Scientist: The target is the ATP-dependent Clp protease adaptor ClpS from Bacteroidota.

Its sequence is MFIDQKTEGEVREEVISTTKDIKDLILFNDDVHTFDFVIKSLMRICSHSAEQAEQSAYIVHNNGKCTVKHGEVSKIKPMCKALTDQGLTAEVK

The starting minibinder is SAAERHFRLAAMFFVKVAREARRARYTDRERARRKVRLARKEGAILLEKIRKNPKLLDIFIEVANQ

In silico complex, binder last:
């Protein structure tokens, strides 16, 4: 009885697939939610420090959008859903 | 302090949104109305913070004069 071993090609494909799943979480300005609400959401959902969340909220307002997290899609997708569940506008790109 | 820094940033945000609302009035009434509503919410939060710590009023006045 033989057990399949991962080949170098299979390992390479897994690494490529994993690294191809690195995405950005983008928060968009909506002119609806207050500065404090956005900050609290970013601290709670994206693990921002208070200072990071303040800066991100300002960038979102001034530039229309801001990348608020970068990482594996498996971590980013739940964060995006949590933000949109709060009524904020967010996307994974 | 951290609380005073946060208040200053929030006050700057309020002033910015209020100015944006005035400018949008000439180009996009719906956007202006949304910004007025936001500015009113922001202002209410600032007023409550000043009520709890009256020293913050000086910071607000400083920000608003810029």
């Amino acid at each position: 009885m033989f057990i399949d071993q991962k080949t170098e090609g299979e390992v390479r494909e897994e690494v490529i697939s994993t690294t191809k799943d690195i995405k950005d979480l983008i928060l968009f300005n909506d002119d609806v939610h207050t500065f404090d609400f956005v900050i609290k959401s970013l601290m709670r959902i994206c693990s921002h420090s208070a200072e990071q969340a303040e800066q991100s909220a300002y960038i979102v307002h001034n530039n229309g959008k801001c990348t608020v997290k970068h990482g594996e899609v498996s971590k980013i997708k739940p964060m995006c859903k949590a933000l949109t569940d709060q009524g904020l506008t967010a996307e994974v790109k | 302090s951290a609380a005073e820094r946060h208040f200053r940033l929030a006050a700057m945000f309020f002033v910015k949104v209020a100015r944006e609302a005035r400018r949008a009035r000439y180009t996009d009434r719906e956007r202006a109305r949304r910004k007025v509503r936001l500015a009113r919410k922001e202002g209410a939060i600032l007023l409550e913070k000043i009520r709890k710590n009256p020293k913050l009023l000086d910071i607000f006045i400083e920000v608003a004069n810029q």

Colleague: All structures and changes in binding here are computed predictions, with no measurement to confirm them.

Scientist: What happens when the binder takes L9→R and F13→Q?

Colleague: Predicted affinity falls sharply. In the parent, the best design so far, both residues sit on helix 1 against target F35, with L9 also meeting target E54 and F13 meeting target H61. The candidate has no reliable binding pose. Polar side chains are probably a poor cover for the aromatic ring of F35.

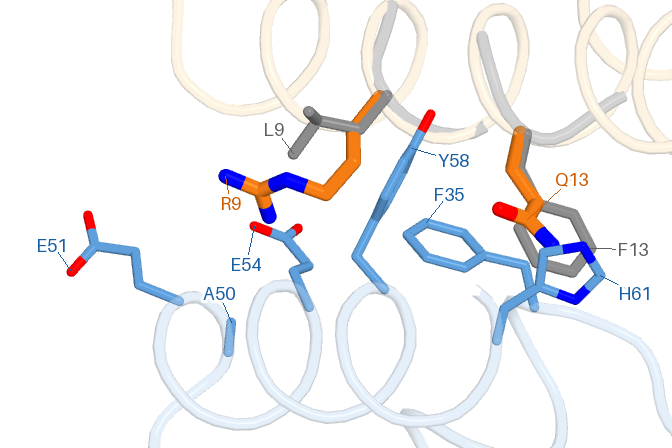
L9→R and F13→Q overlaid on the parent's pose near target F35, E54, Y58 and H61, with old side chains gray, new ones orange and target residues blue. Throughout, dashed lines are the polar contacts of just the one model drawn; some don't hold up in repeat predictions, and the text doesn't count them.

Scientist: And L38→H with E42→D, on helix 2?

Colleague: That gives a large predicted loss. Binder L38 rests on target loop residues D31 and T34, while binder E42 touches T34 and hydrogen-bonds to the backbone of target F35. The new arrangement is uncertain, but histidine is more polar than leucine, and aspartate may be too short to reach that backbone.

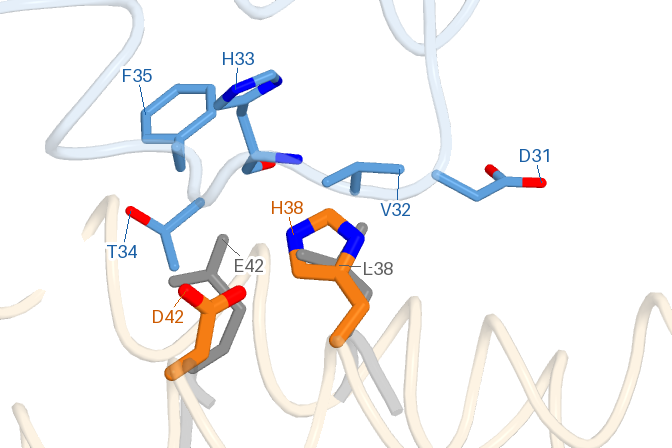
L38→H and E42→D beside target D31 through F35.

Scientist: How does E20→S with L38→N fare?

Colleague: The modelled interaction gets much weaker. E20, on binder helix 1, lies against target H61 and hydrogen-bonds to it. Serine may not span that gap, and asparagine offers the target loop less nonpolar surface than L38. With no dependable pose and both substitutions made together, their shares are unknown.

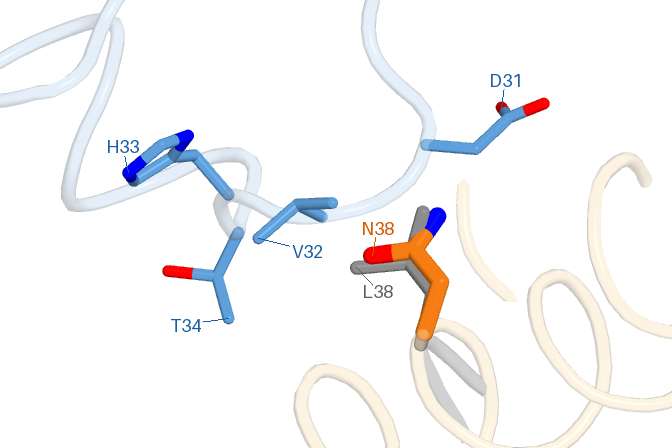
L38→N overlaid on the parent's pose near target D31, V32, H33 and T34.

Scientist: What about L9→K and K49→L?

Colleague: Predicted affinity decreases greatly, and the binder finds no convincing placement. K49, on binder helix 2, forms a salt bridge with target D36 that leucine cannot make. Lysine at binder position 9 might seem suited to target E54, but it also brings a charge next to target F35.

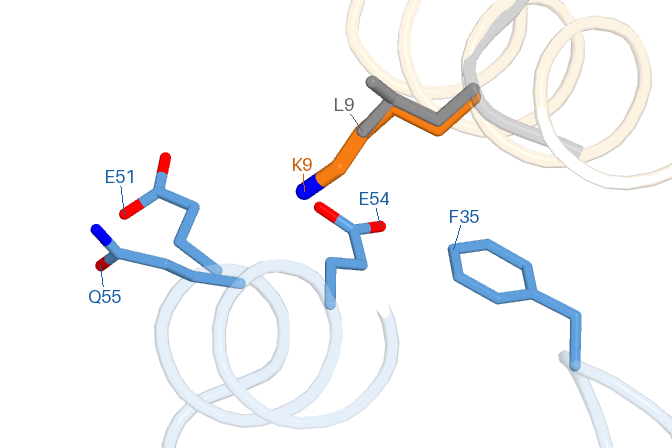
L9→K overlaid on the parent's pose near target F35, E51, E54 and Q55.

Scientist: Suppose we take R34→L and L38→M.

Colleague: The result is a large predicted loss, with no trustworthy pose. Binder R34 only grazes target D31, though its charge may help near that acid. Methionine keeps binder position 38 hydrophobic, so if it contributes to the loss, leucine's branched shape may matter against target D31 and T34.

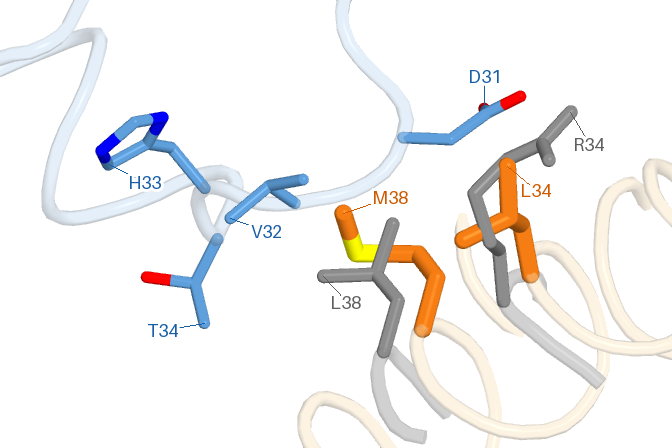
R34→L and L38→M near target D31, V32, H33 and T34.

Scientist: What do K16→R and K41→E do?

Colleague: They make the modelled interaction far weaker. Binder K16, on helix 1, leans on target H61 and N62. Binder K41, on helix 2, lies along target T34 and donates a hydrogen bond to the backbone of target V32. The candidate's contacts are unresolved, but glutamate cannot donate that bond, making it the likelier culprit, though the bulkier arginine could contribute.

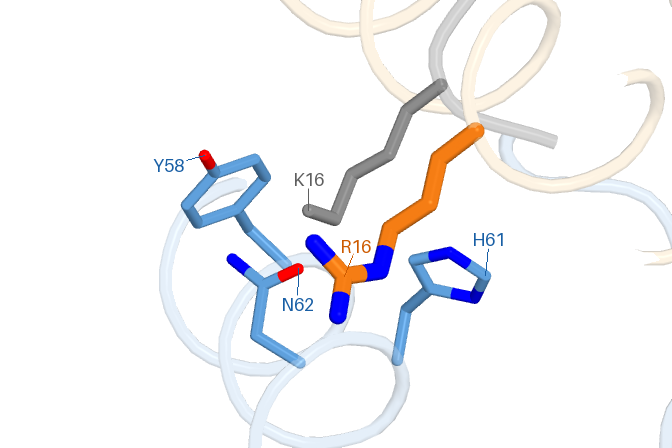
K16→R near target Y58, H61 and N62.

Scientist: And E30→K with R37→K?

Colleague: Predicted affinity falls, though less steeply. Neither of these binder helix 2 positions keeps a steady contact with the target, before or after, so contacts don't explain the result. The parent is still the starting design.

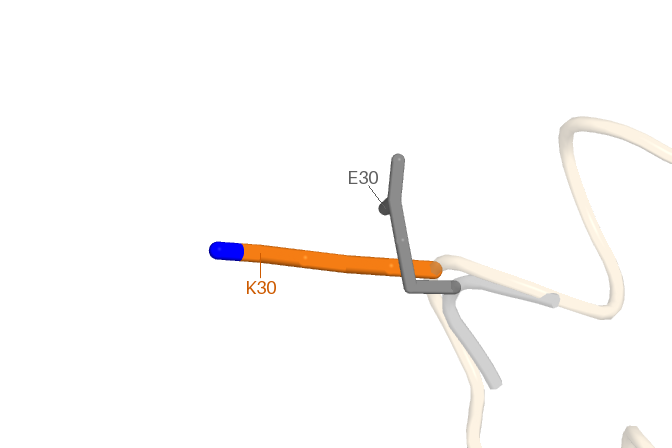
E30→K, with no target residue close enough to be drawn.

Scientist: How about L9→Y and I45→R?

Colleague: A large predicted loss follows, and no pose is reliable. Binder I45, on helix 2, sits against target T34, so arginine replaces a compact hydrophobic contact with a long, charged chain. Tyrosine may also fit less well than binder L9 between target F35 and E54.

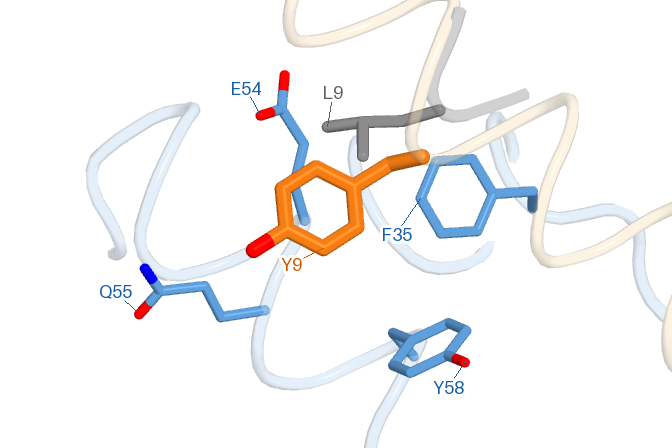
L9→Y near target F35, E54, Q55 and Y58.

Scientist: What comes of K35→N with E42→M?

Colleague: Predicted affinity drops a long way. Binder K35, on helix 2, lies against target D31 and forms a salt bridge with it, which neutral asparagine cannot do. Methionine is a poor substitute for binder E42 as a hydrogen-bond partner to the target F35 backbone. Either could explain why the binder has no settled placement.

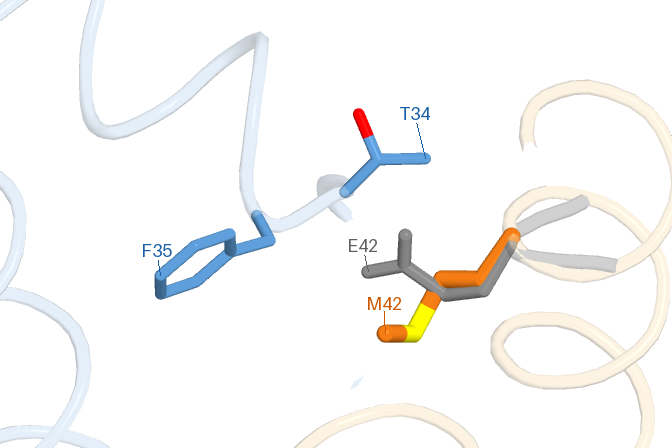
E42→M overlaid on the parent's pose near target T34 and F35.

Scientist: And V17→A with K35→Y?

Colleague: Here the modelled interaction becomes much weaker, without a credible pose. Binder V17, on helix 1, touches target H61, and alanine offers less surface. Tyrosine, like asparagine, removes the binder's positive charge at position 35. Both results fit a need for the salt bridge to target D31, though neither isolates it.

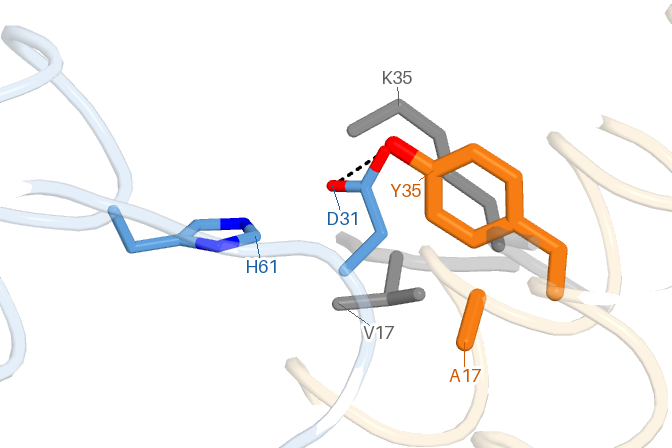
V17→A and K35→Y with target H61 and D31.

Scientist: What happens with R22→E and Y26→K?

Colleague: Predicted affinity rises greatly, and this candidate becomes the parent. Neither helix 1 position has a steady target contact in either design. Elsewhere, binder L9 gains a hydrogen bond with target Y58 involving the backbone, and binder E42 now rests against target F35, while binder K16 loses touch with target N62. The effect looks indirect, perhaps through how the binder's helices settle, and neither substitution can be credited alone.

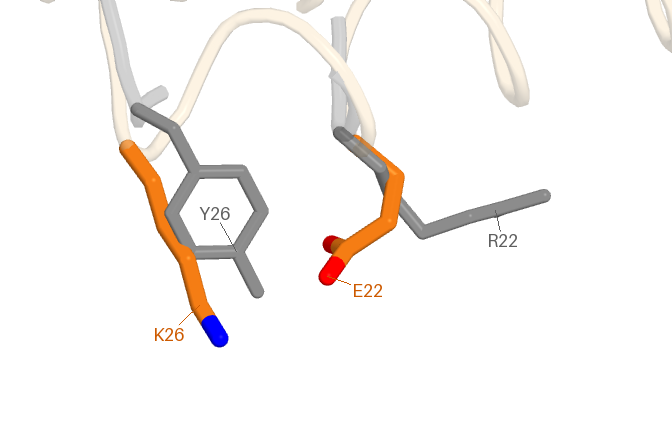
R22→E and Y26→K, with no target residue close enough to be drawn.

Scientist: From that parent, what about H6→D and E20→Y?

Colleague: It is a large predicted loss, leaving the pose undetermined. Binder H6, on helix 1, sits against target F35 and hydrogen-bonds to target D36 and E54. Aspartate would put a negative charge between those acids, where repulsion is likely. Tyrosine in place of binder E20 also changes what faces target H61, with an effect that can't be separated.

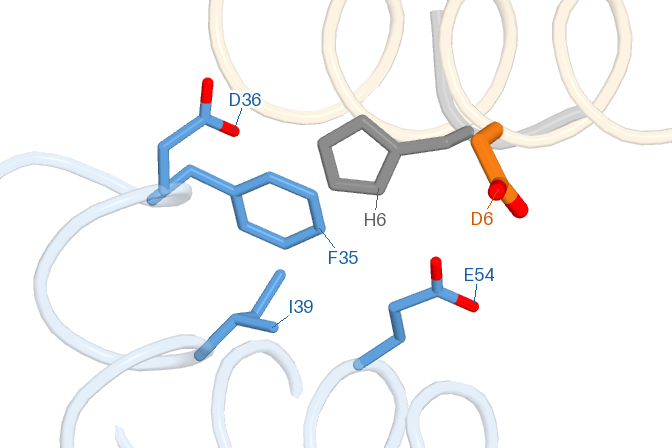
H6→D overlaid on the parent's pose near target F35, D36, I39 and E54.

Scientist: How do A10→G and E42→Q fare?

Colleague: Predicted affinity increases, so both carry forward into the new parent. On binder helix 1, A10 lies against target F35, whereas glycine hardly reaches it. Binder Q42 gives up glutamate's packing against target T34 and F35, but keeps the hydrogen bond to the F35 backbone and adds one to target D36.

Scientist: Why would glutamine behave differently from aspartate or methionine?

Colleague: It keeps glutamate's reach and polarity, and its neutral amide can donate to an acid that glutamate would repel. That is an inference, since glycine arrives with it. The surroundings shift too: binder K16 regains target N62, binder L38 meets target H33, and binder I45 meets target D36. Binder L9 and F13 lose their backbone-mediated bonds with target Y58, and F13 stops resting against it.

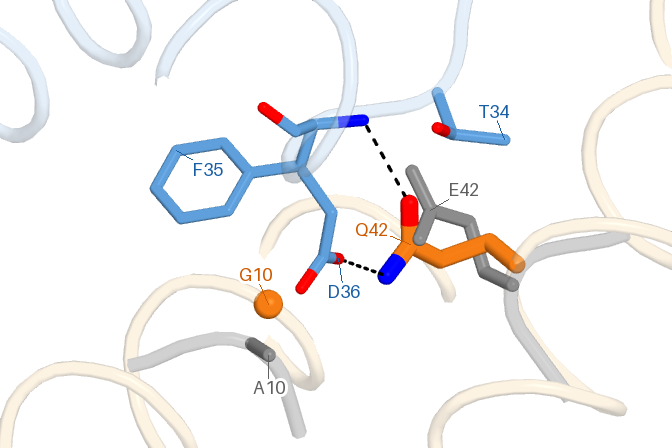
A10→G and E42→Q beside target T34, F35 and D36.

Scientist: What about L9→I with E20→L?

Colleague: The modelled interaction weakens sharply, and no placement is dependable. Binder E20 only brushes target H61 in this parent, so it has little direct contact to lose. Isoleucine branches closer to the backbone than binder L9 and may fit differently against target F35 and E54, suggesting that hydrophobicity alone is not enough.

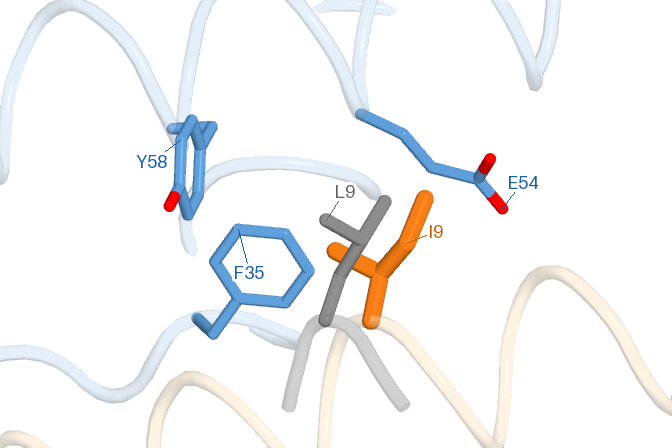
L9→I near target F35, E54 and Y58.

Scientist: And H6→A with L9→W?

Colleague: Predicted affinity falls steeply. Binder H6 now touches target I39 as well as F35, and an alanine side chain cannot make its hydrogen bonds to target D36 and E54. Tryptophan may crowd the space binder L9 fills, though there is no reliable pose to show it.

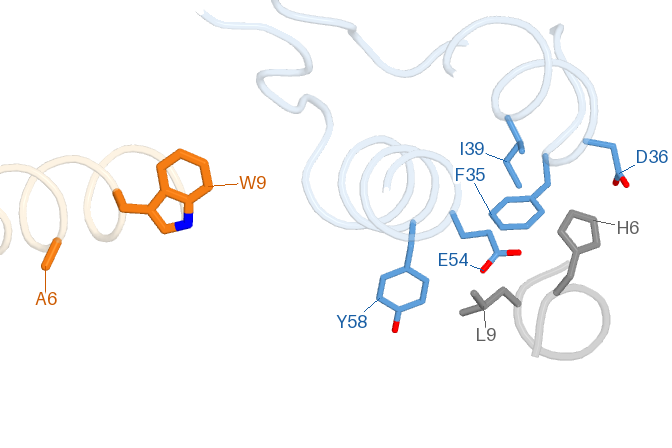
H6→A and L9→W overlaid on the parent's pose near target F35, D36, I39, E54 and Y58.

Scientist: What do R5→E and K41→H do?

Colleague: They bring a large predicted loss. Binder R5, on helix 1, lies against target E51 and forms salt bridges with it and target E54. Glutamate holds no steady contact there, as expected of an acid facing acids. Binder H41 only skims target T34 and lacks lysine's hydrogen bond to the target V32 backbone. As with glutamate at 41, the shorter side chain may be unable to stand in for lysine.

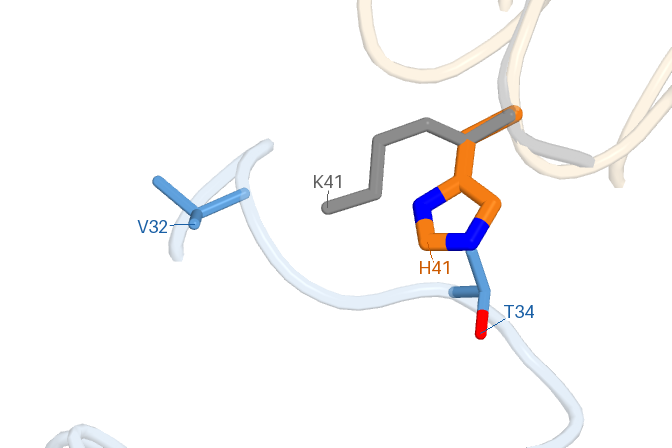
K41→H near target V32 and T34.

Scientist: How does R29→P with E30→A turn out?

Colleague: That is a predicted gain, and both substitutions are kept. Neither position holds a steady target contact before or after, and binder R5 stops packing against target E51, so contacts don't account for it. Both lie near the start of binder helix 2, where proline is often tolerated and alanine favors helix, so the benefit may come through the fold.

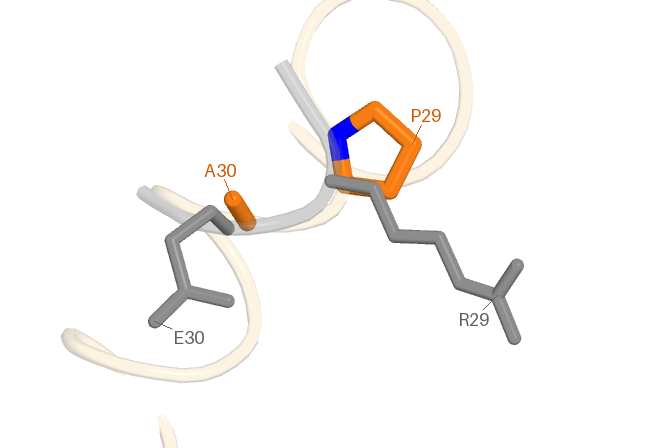
R29→P and E30→A, with no target residue close enough to be drawn.

Scientist: Which design is best overall?

Colleague: That one, which carries A10→G, R22→E, Y26→K, R29→P, E30→A and E42→Q. Its predicted affinity is far above the starting design's, and its interface is modelled with confidence.

Its sequence is SAAERHFRLGAMFFVKVAREAERARKTDPARARRKVRLARKQGAILLEKIRKNPKLLDIFIEVANQ

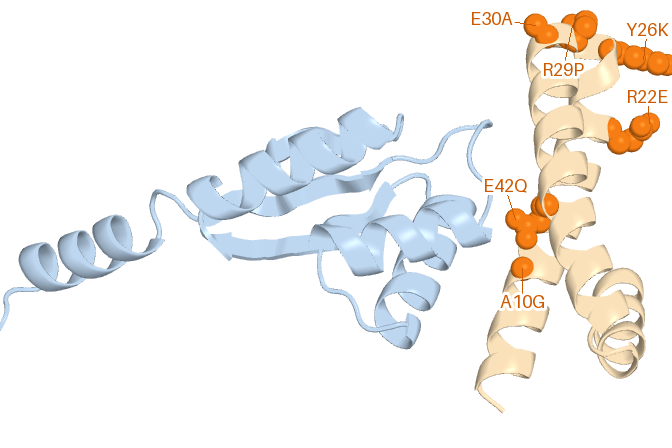
The final complex, with the target pale blue, the binder pale orange and side chains that differ from the start as orange spheres.

Scientist: So what does this target want from a binder?

Colleague: The predictions favor a fitted hydrophobic center with polar partners around it. On binder helix 1, L9 and F13 cover target F35, L9 and M12 meet target Y58, and F13 and K16 meet target H61. On helix 2, L38 and I45 provide aliphatic packing against target T34 and its neighbors.

The target's acids appear to want positive charges or hydrogen-bond donors: binder R5 and H6 for E54, binder R31 and K35 for D31, and binder H6, Q42 and K49 for D36. Long polar side chains, binder K41 and Q42, reach the target backbone at V32 and F35.

Substitutions came in pairs, so individual preferences remain inferences. Still, the predictions argue against placing acids at binder 5, 6 or 41, removing the charge at 35 or 49, shortening 42, or replacing the leucines at 9 and 38, even with other hydrophobic residues. They favor keeping those anchors while exploring positions outside the interface, where changes can move predicted affinity either way.